Student: The target is the outer-membrane lipoprotein LolB from an unclassified Thiomonas: MRSIDLTRRAAASLIVLALVGCATPRRVAVCPAAWSGRIAVTQGDAQHGLYGNFRLQLGKGGGSFDLLSPLGQTLAQARWNEARAQVDDGHGVREFASFEAMAQATIGLPLPRAALQDWVRGEPSAALPSTPLADGGFAQLGWDVRVEREAGRVRLLRASRATGEPARVSLVFDASCAQVK

The starting minibinder is: SFRELIEEYIALYRQLVEAVDEDDKEVYLEQLEELERAGEEDPEDPAAEARLREKIPEAREELREARARR

Backbone model:
């Protein structure tokens, strides 16, 4: 547990480690406020799929999500705060009363805004009922969430709808955290 | 040229699909399929070649990391 990395985050974590500058692998257990990686969303038949690279930024009360093609072209941009959310996918801007409403309408997952921060860290929201799963994941909101970690950070997050029409959201995170812009 | 870069990038993605963990393959396969479709058309985005030049080194590093994890 103790290493030279403790000097960079000793107060923040007796177990959680470390702002690493350059060479030292490692040791940020949680990305600060931005994530990037790959996303795949499937629902029932092949009618609604979202595939691409993502950038996710979370701040106080709000956030943003960008979906990019493998060539780096922006396919969709979502933005939200405590009062509303919107998505621009090039066919116009759709507005929603909340992040939860946007998530329900776009990917079929009525995820409360606060729970997003927990799920991307591989944890269920403490404000909602959850059940541990045998594989180290959790069930929450009617979805089974599989989590795999590497070096203390979430590498894979895969949410599958437990009942009803099949649906799956898969996130494969980049090994390093995205830069906040 | 765009054609040369896109062919190199597709070849890297095929290697990535082979190298990543089985549980990750679904996500990479979907991106490979989209990339192969994009490679069949002339780009309408003049920045596409420049983005490929940035993406290829990132993909090579990702491939190296995936292989090292095995």
């Amino acid at each position: 547990m103790r290493s030279i990395d403790l000097t960079r985050r000793a107060a923040a974590s007796l177990i959680v480690l470390a702002l690493v500058g350059c060479a030292t692998p490692r040791r940020v257990a949680v990305c600060p406020a931005a994530w990037s990686g790959r996303i795949a969303v499937t629902q029932g038949d092949a009618q609604h799929g979202l595939y691409g690279n993502f950038r996710l930024q979370l701040g106080k009360g709000g956030g943003s999500f960008d979906l990019l093609s493998p060539l780096g072209q922006t396919l969709a941009q979502a933005r939200w705060n405590e009062a509303r959310a919107q998505v621009d996918d090039g066919h116009g801007v759709r507005e929603f009363a909340s992040f939860e409403a946007m998530a329900q309408a776009t990917i079929g997952l009525p995820l409360p805004r606060a729970a997003l921060q927990d799920w991307v860290r591989g944890e269920p929201s403490a404000a909602l009922p959850s059940t541990p799963l045998a594989d180290g994941g959790f069930a929450q909101l009617g979805w089974d969430v599989r989590v795999e970690r590497e070096a203390g950070r979430v590498r894979l997050l895969r949410a599958s709808r437990a009942t009803g029409e099949p649906a799956r959201v898969s996130l494969v995170f980049d090994a390093s955290c995205a830069q906040v812009k | 040229s765009f054609r040369e870069l896109i062919e190199e990038y597709i070849a890297l993605y095929r290697q990535l699909v082979e190298a990543v963990d089985e549980d990750d393959k679904e996500v990479y396969l979907e991106q490979l399929e989209e990339l192969e479709r994009a490679g069949e058309e002339d780009p309408e985005d003049p920045a596409a070649e420049a983005r490929l030049r940035e993406k290829i080194p990132e993909a090579r590093e990702e491939l190296r990391e995936a292989r090292a994890r095995r």

Where do they meet?

Tutor: The binder's three helices face target strands bearing R38, N53, R155 and V172, and loops bearing Y51, P70, L71 and G72. All structures and binding changes here are computational predictions, not measurements.

Student: The first round is E30Q, where the binder's glutamate rests against target Y51. What happens?

Tutor: Predicted affinity is essentially unchanged. Glutamine keeps the contact, which apparently needs no charge. We keep E30.

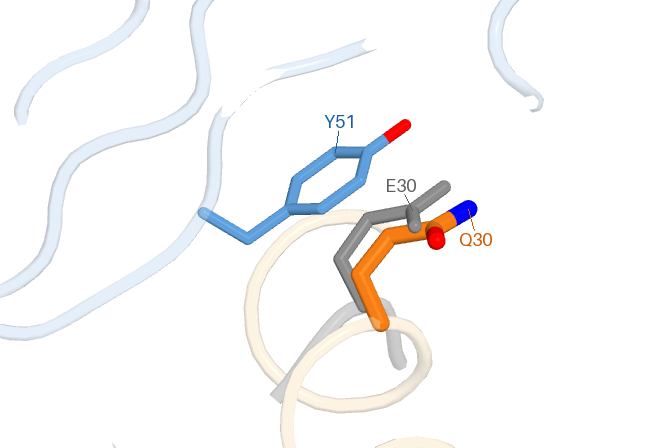
E30Q beside target Y51, with the old side chain gray, the new one orange and target residues blue. Each close-up shows one of several predicted models, with close polar atoms joined by dashes; the discussion ignores those that don't recur across predictions.

Student: What about I6L with Y28A? I6 grazes target L71, and Y28 lies against target R38.

Tutor: The pair is expected to reduce affinity. L6 still grazes L71, but A28 loses touch with the target, and binder Q31 loses its hydrogen bond to R38. Removing the ring may leave that arginine poorly supported.

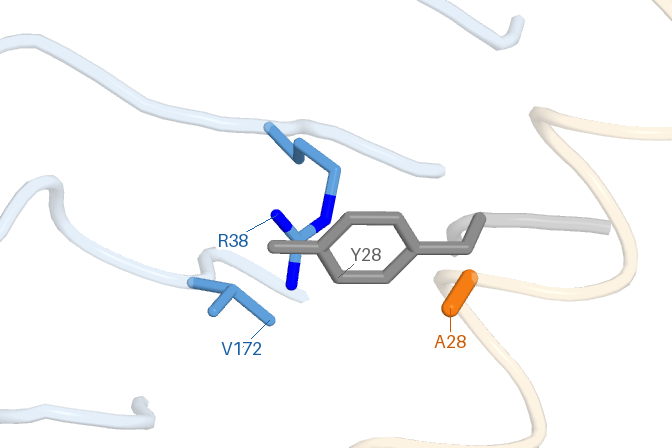
Y28A with target R38 and V172.

Student: And I6L alone, at that glancing contact with L71?

Tutor: The predicted effect is negligible, so I6 stays. Leucine makes the same marginal contact, which points to Y28A as the previous round's problem.

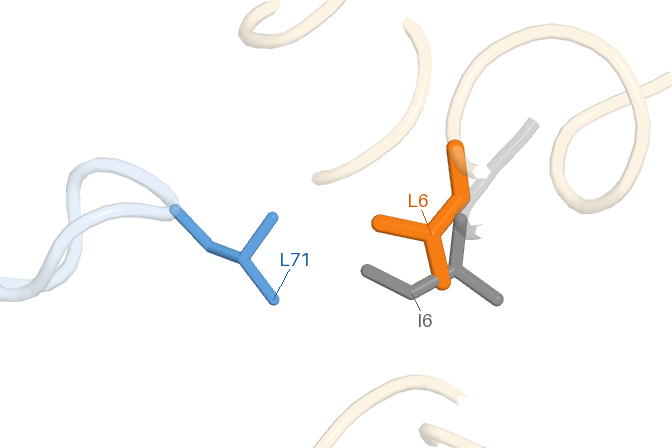
I6L beside target L71.

Student: Suppose Y28E replaces the ring against R38.

Tutor: Expected affinity holds about level. E28 forms a salt bridge with R38, perhaps offsetting the lost packing and Q31's lost hydrogen bonds to target R38 and G52. The starting sequence remains the working design.

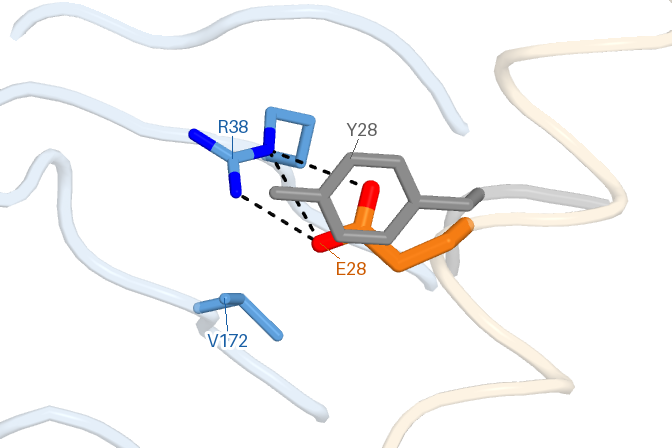
Y28E with target R38 and V172.

Student: Next come I6D, beside L71, and V27I, where valine contacts target R38 and V172.

Tutor: Predicted affinity decreases. I27 trades V172 for target A40, while D6 only brushes L71. The larger side chain may fit poorly, or aspartate may dislike its hydrophobic neighbor; the two aren't separated.

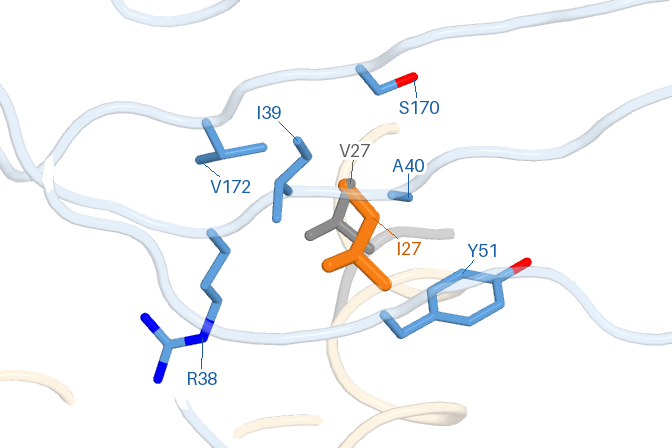
V27I among target R38, A40 and V172.

Student: How about Y28Q and E30Y, at the contacts with R38 and Y51?

Tutor: Together they are expected to hurt. Q28 hydrogen-bonds to R38 and Y30 spreads over target A40, T42 and Y51, but Q31 loses its hold on R38 and P70. The new contacts may come at their neighbor's expense.

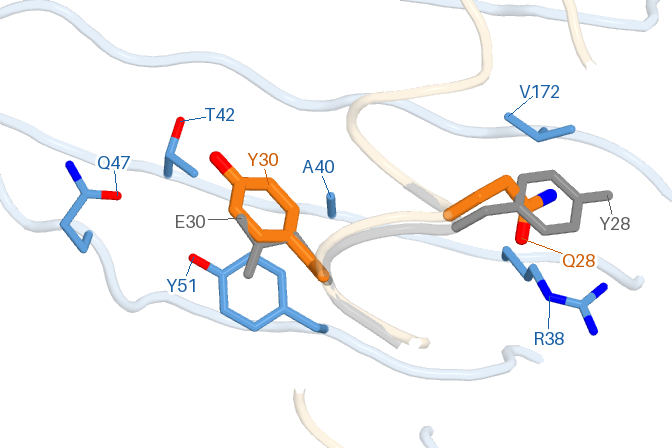
E30Y and Y28Q with target R38, A40, T42 and Y51.

Student: Q31 itself hydrogen-bonds to target R38, N53 and the G52 backbone, and touches P70. What does Q31N do?

Tutor: Predicted affinity increases sharply, making this the working design. N31 hydrogen-bonds to the backbone of target I39 and G52 and nestles against Y51 and G52. One methylene shorter, its amide probably sits at a better distance for these backbone groups, which move less than side chains.

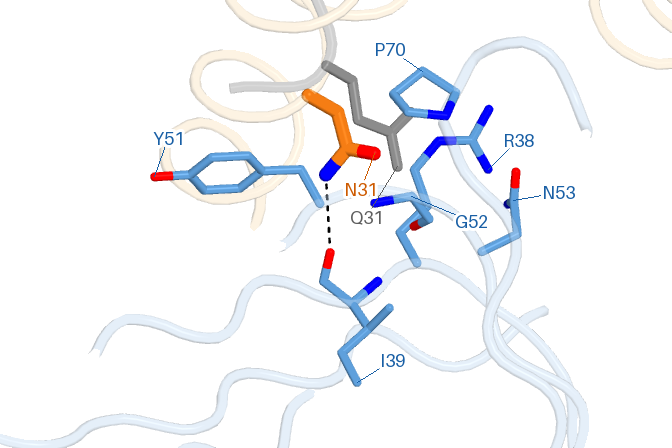
Q31N among target R38, I39, Y51, G52 and N53.

Student: Now Y28D and R51Y. Y28 covers target R38 and V172; binder R51 hydrogen-bonds to the L71 backbone and touches G72 and Q73.

Tutor: The predicted effect is negative. D28 pairs with R38 but leaves V172, and binder Y13 lets go of R38. The new tyrosine reaches target N53, L71 and G72 without the backbone bond. Losses at either site could be responsible.

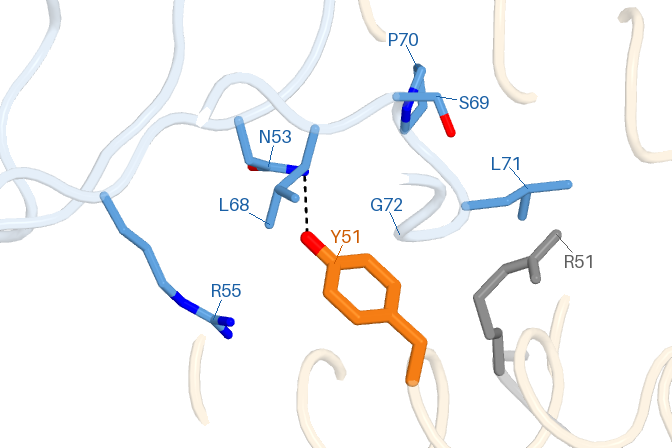
R51Y with target N53, L71 and G72.

Student: Consider L16H, D21I, E30I and K55Y. L16 skims R38, D21 pairs with target R155, and E30 touches Y51 and pairs with target R168. Binder K55 contacts N53, L71 and G72.

Tutor: This set is expected to reduce affinity. H16 and I21 make no lasting target contact, I30 keeps only Y51, and Y55 only G72. Lost salt bridges and the lost hydrogen bond to N53 plausibly contribute, though no single substitution can be blamed.

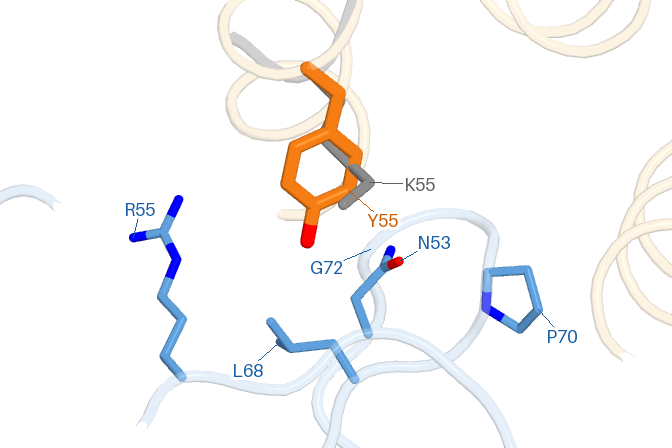
K55Y near target N53 and G72, with the old binder laid onto the new pose.

Student: What about D24L with E61S? D24 sits against R155 and V172, forming a salt bridge with the arginine, while E61 has no persistent target partner.

Tutor: They are expected to enhance affinity, and both join the working design. L24 keeps the packing, although positions 21 and 24 both lose their salt bridges to R155. Leucine may better suit valine and the arginine's hydrocarbon stem. S61 stays off the target, but an indirect contribution remains possible.

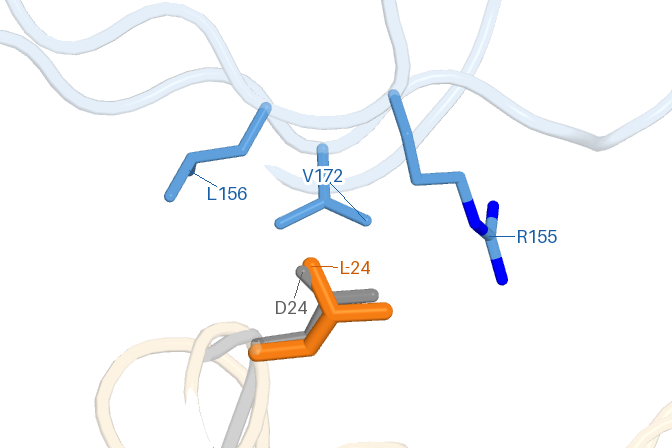
D24L with target R155, L156 and V172.

Student: Binder R69 forms a salt bridge with target E150, close to positive R155. How does R69S fare?

Tutor: Predicted affinity hardly moves. Serine loses the attraction and the repulsion, which may cancel. R69 stays.

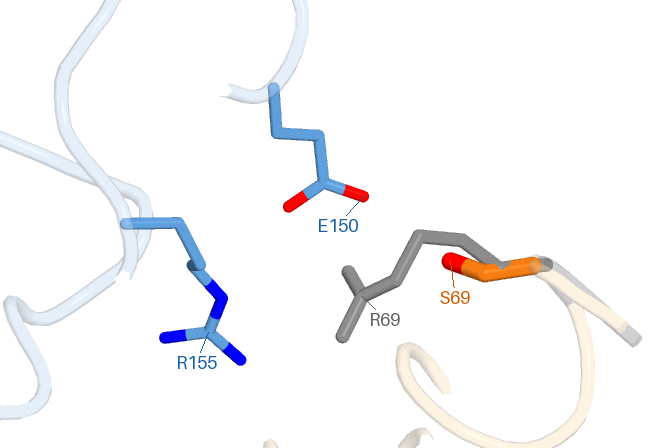
R69S with target E150 and R155.

Student: Then E34R and R51H? E34 rests on target Y51 and P70, and binder R51 still hydrogen-bonds to the L71 backbone.

Tutor: Expected affinity falls. R34 keeps the same partners, while H51 bonds to the P70 backbone instead and leaves Q73. Histidine's shorter reach or added positive charge near an arginine-rich target might matter, but the contacts don't settle it.

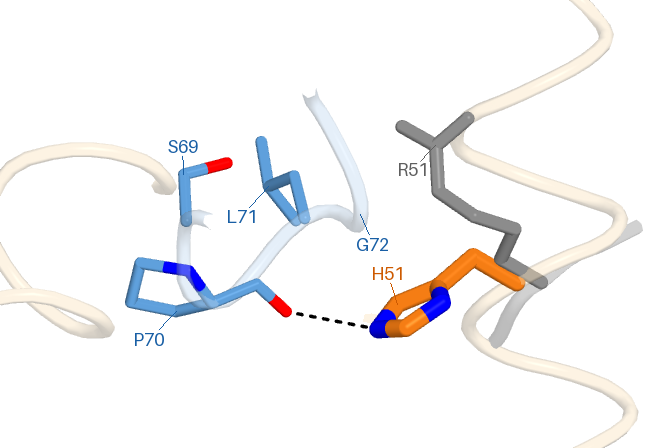
R51H beside target P70, L71 and G72, with the old binder laid onto the new pose.

Student: Take D23H and Y28Q. D23 lies against target E148, a like charge, and Y28 both hydrogen-bonds to R38 and leans on it.

Tutor: The predicted effect is strongly negative. H23 still touches E148, and Q28 keeps the hydrogen bond without the packing. Losing the ring may contribute, but these modest contact changes don't explain so large a drop.

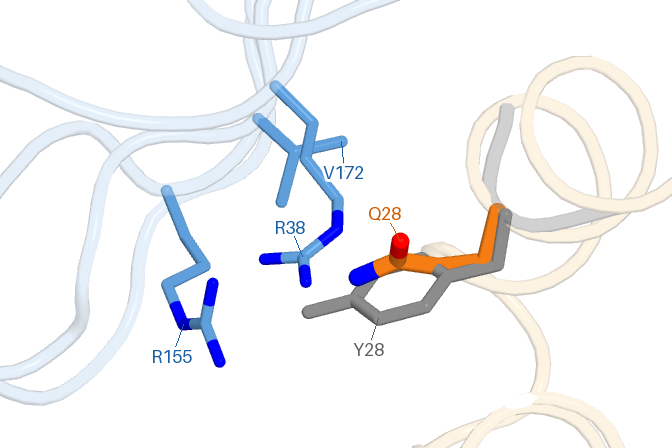
Y28Q with target R38, R155 and V172.

Student: What of E30V, E34D, L35E and E54Y? E30 and E34 touch target Y51, E34 and L35 touch P70, L35 also meets L71, and E54 has no regular partner.

Tutor: Predicted affinity drops steeply, and the binder has no reliable placement, so new contacts can't be described. Putting a charge against hydrophobic P70 and L71 is one plausible cause.

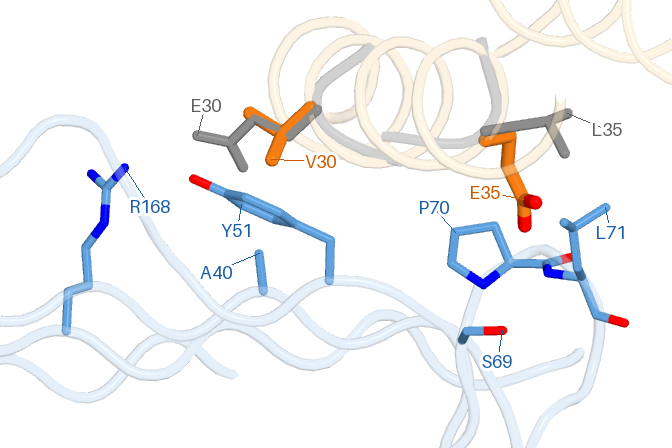
L35E and E30V near target Y51, P70 and L71, with the variant laid onto the earlier design's pose.

Student: And L16F, L24M, Y28S and L35Q? L16 grazes R38, L24 contacts R155 and V172, Y28 holds R38, and L35 covers P70 and L71.

Tutor: They are expected to hurt badly. The binder sits differently: F16 meets target R38 and V172, M24 moves to A40 and Y51, S28 bonds backbone to backbone with Q47, and Q35 hydrogen-bonds to S69. Changing several packing residues together probably undermines the original fit.

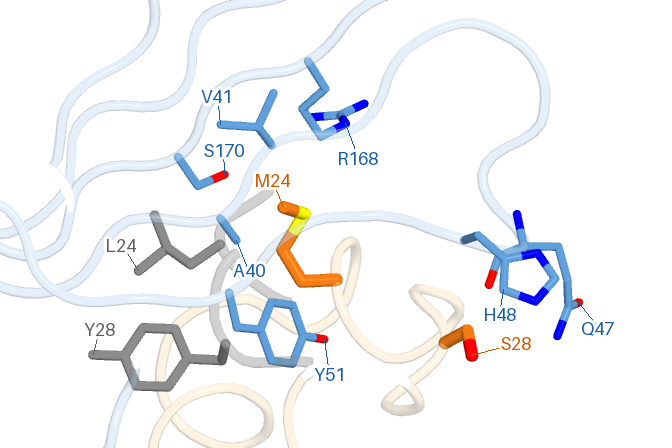
L24M and Y28S near target A40, Q47 and Y51, with the old binder laid onto the new pose.

Student: How about F2Y, A38M, K55Q and P57A? Binder A38 and K55 touch target L71, while F2 and P57 have no stable target contacts.

Tutor: The combination is expected to help, and it is carried forward. M38 reaches target S69 and L71, Q55 hydrogen-bonds to N53 and contacts L71 and G72, and Y2 brushes L71. Binder Y9 also regains contact with P70 and L71, though Y28 and R51 lose hydrogen bonds. A57 stays off the target but may favor the helix. Fuller coverage of the loop is a likely explanation, with no substitution individually credited.

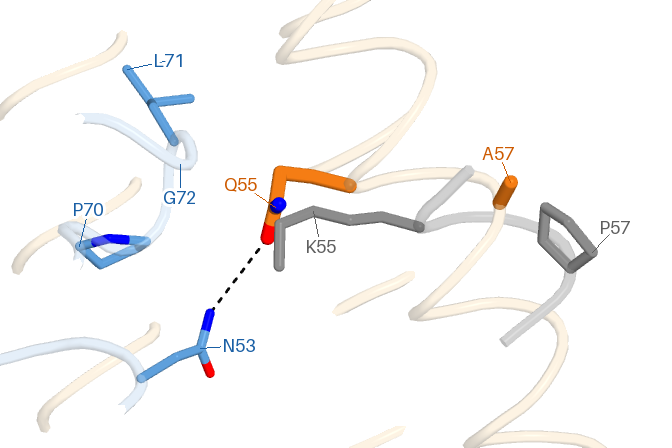
K55Q and P57A with target N53, P70, L71 and G72.

Student: Which design comes out best overall?

Tutor: That one, combining F2Y, D24L, Q31N, A38M, K55Q, P57A and E61S. Its interface is confidently modelled, and its predicted affinity is far above the start's: SYRELIEEYIALYRQLVEAVDEDLKEVYLENLEELERMGEEDPEDPAAEARLREQIAEARSELREARARR

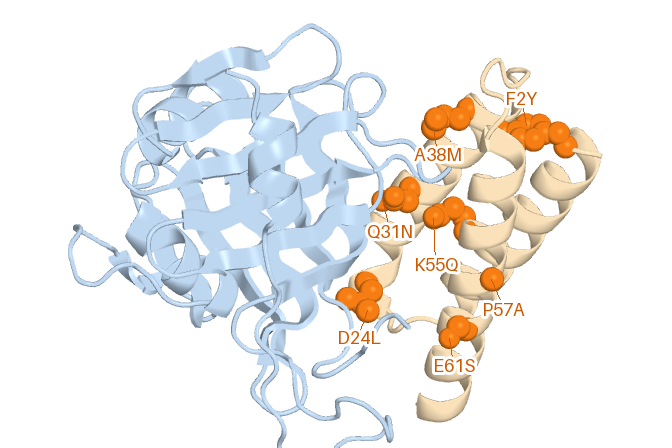
The final complex, with the target pale blue, the binder pale orange and side chains differing from the start as orange spheres.

Student: So what does this target want from a binder?

Tutor: Most clearly, the predictions favor asparagine at binder position 31, bonding to the backbone of target I39 and G52. With evidence from combined substitutions, they also favor leucine at 24 against V172 and R155, hydrophobic L35 and M38 with Y9 around the P70 and L71 loop, and glutamine at 55 reaching N53.

Target R38 seems to need a substantial partner at binder position 28: tyrosine packs against it, and glutamate is comparable in the starting design. Binder Y13 and E62 also engage R38, and E26 pairs with target R158 and R168, though these positions are untested. Individual charges can be dispensable, as E30Q and R69S suggest.

The predictions argue against alanine at 28. They also disfavor combinations that put serine, aspartate or glutamine there, make position 35 polar, or replace binder R51 with a ring.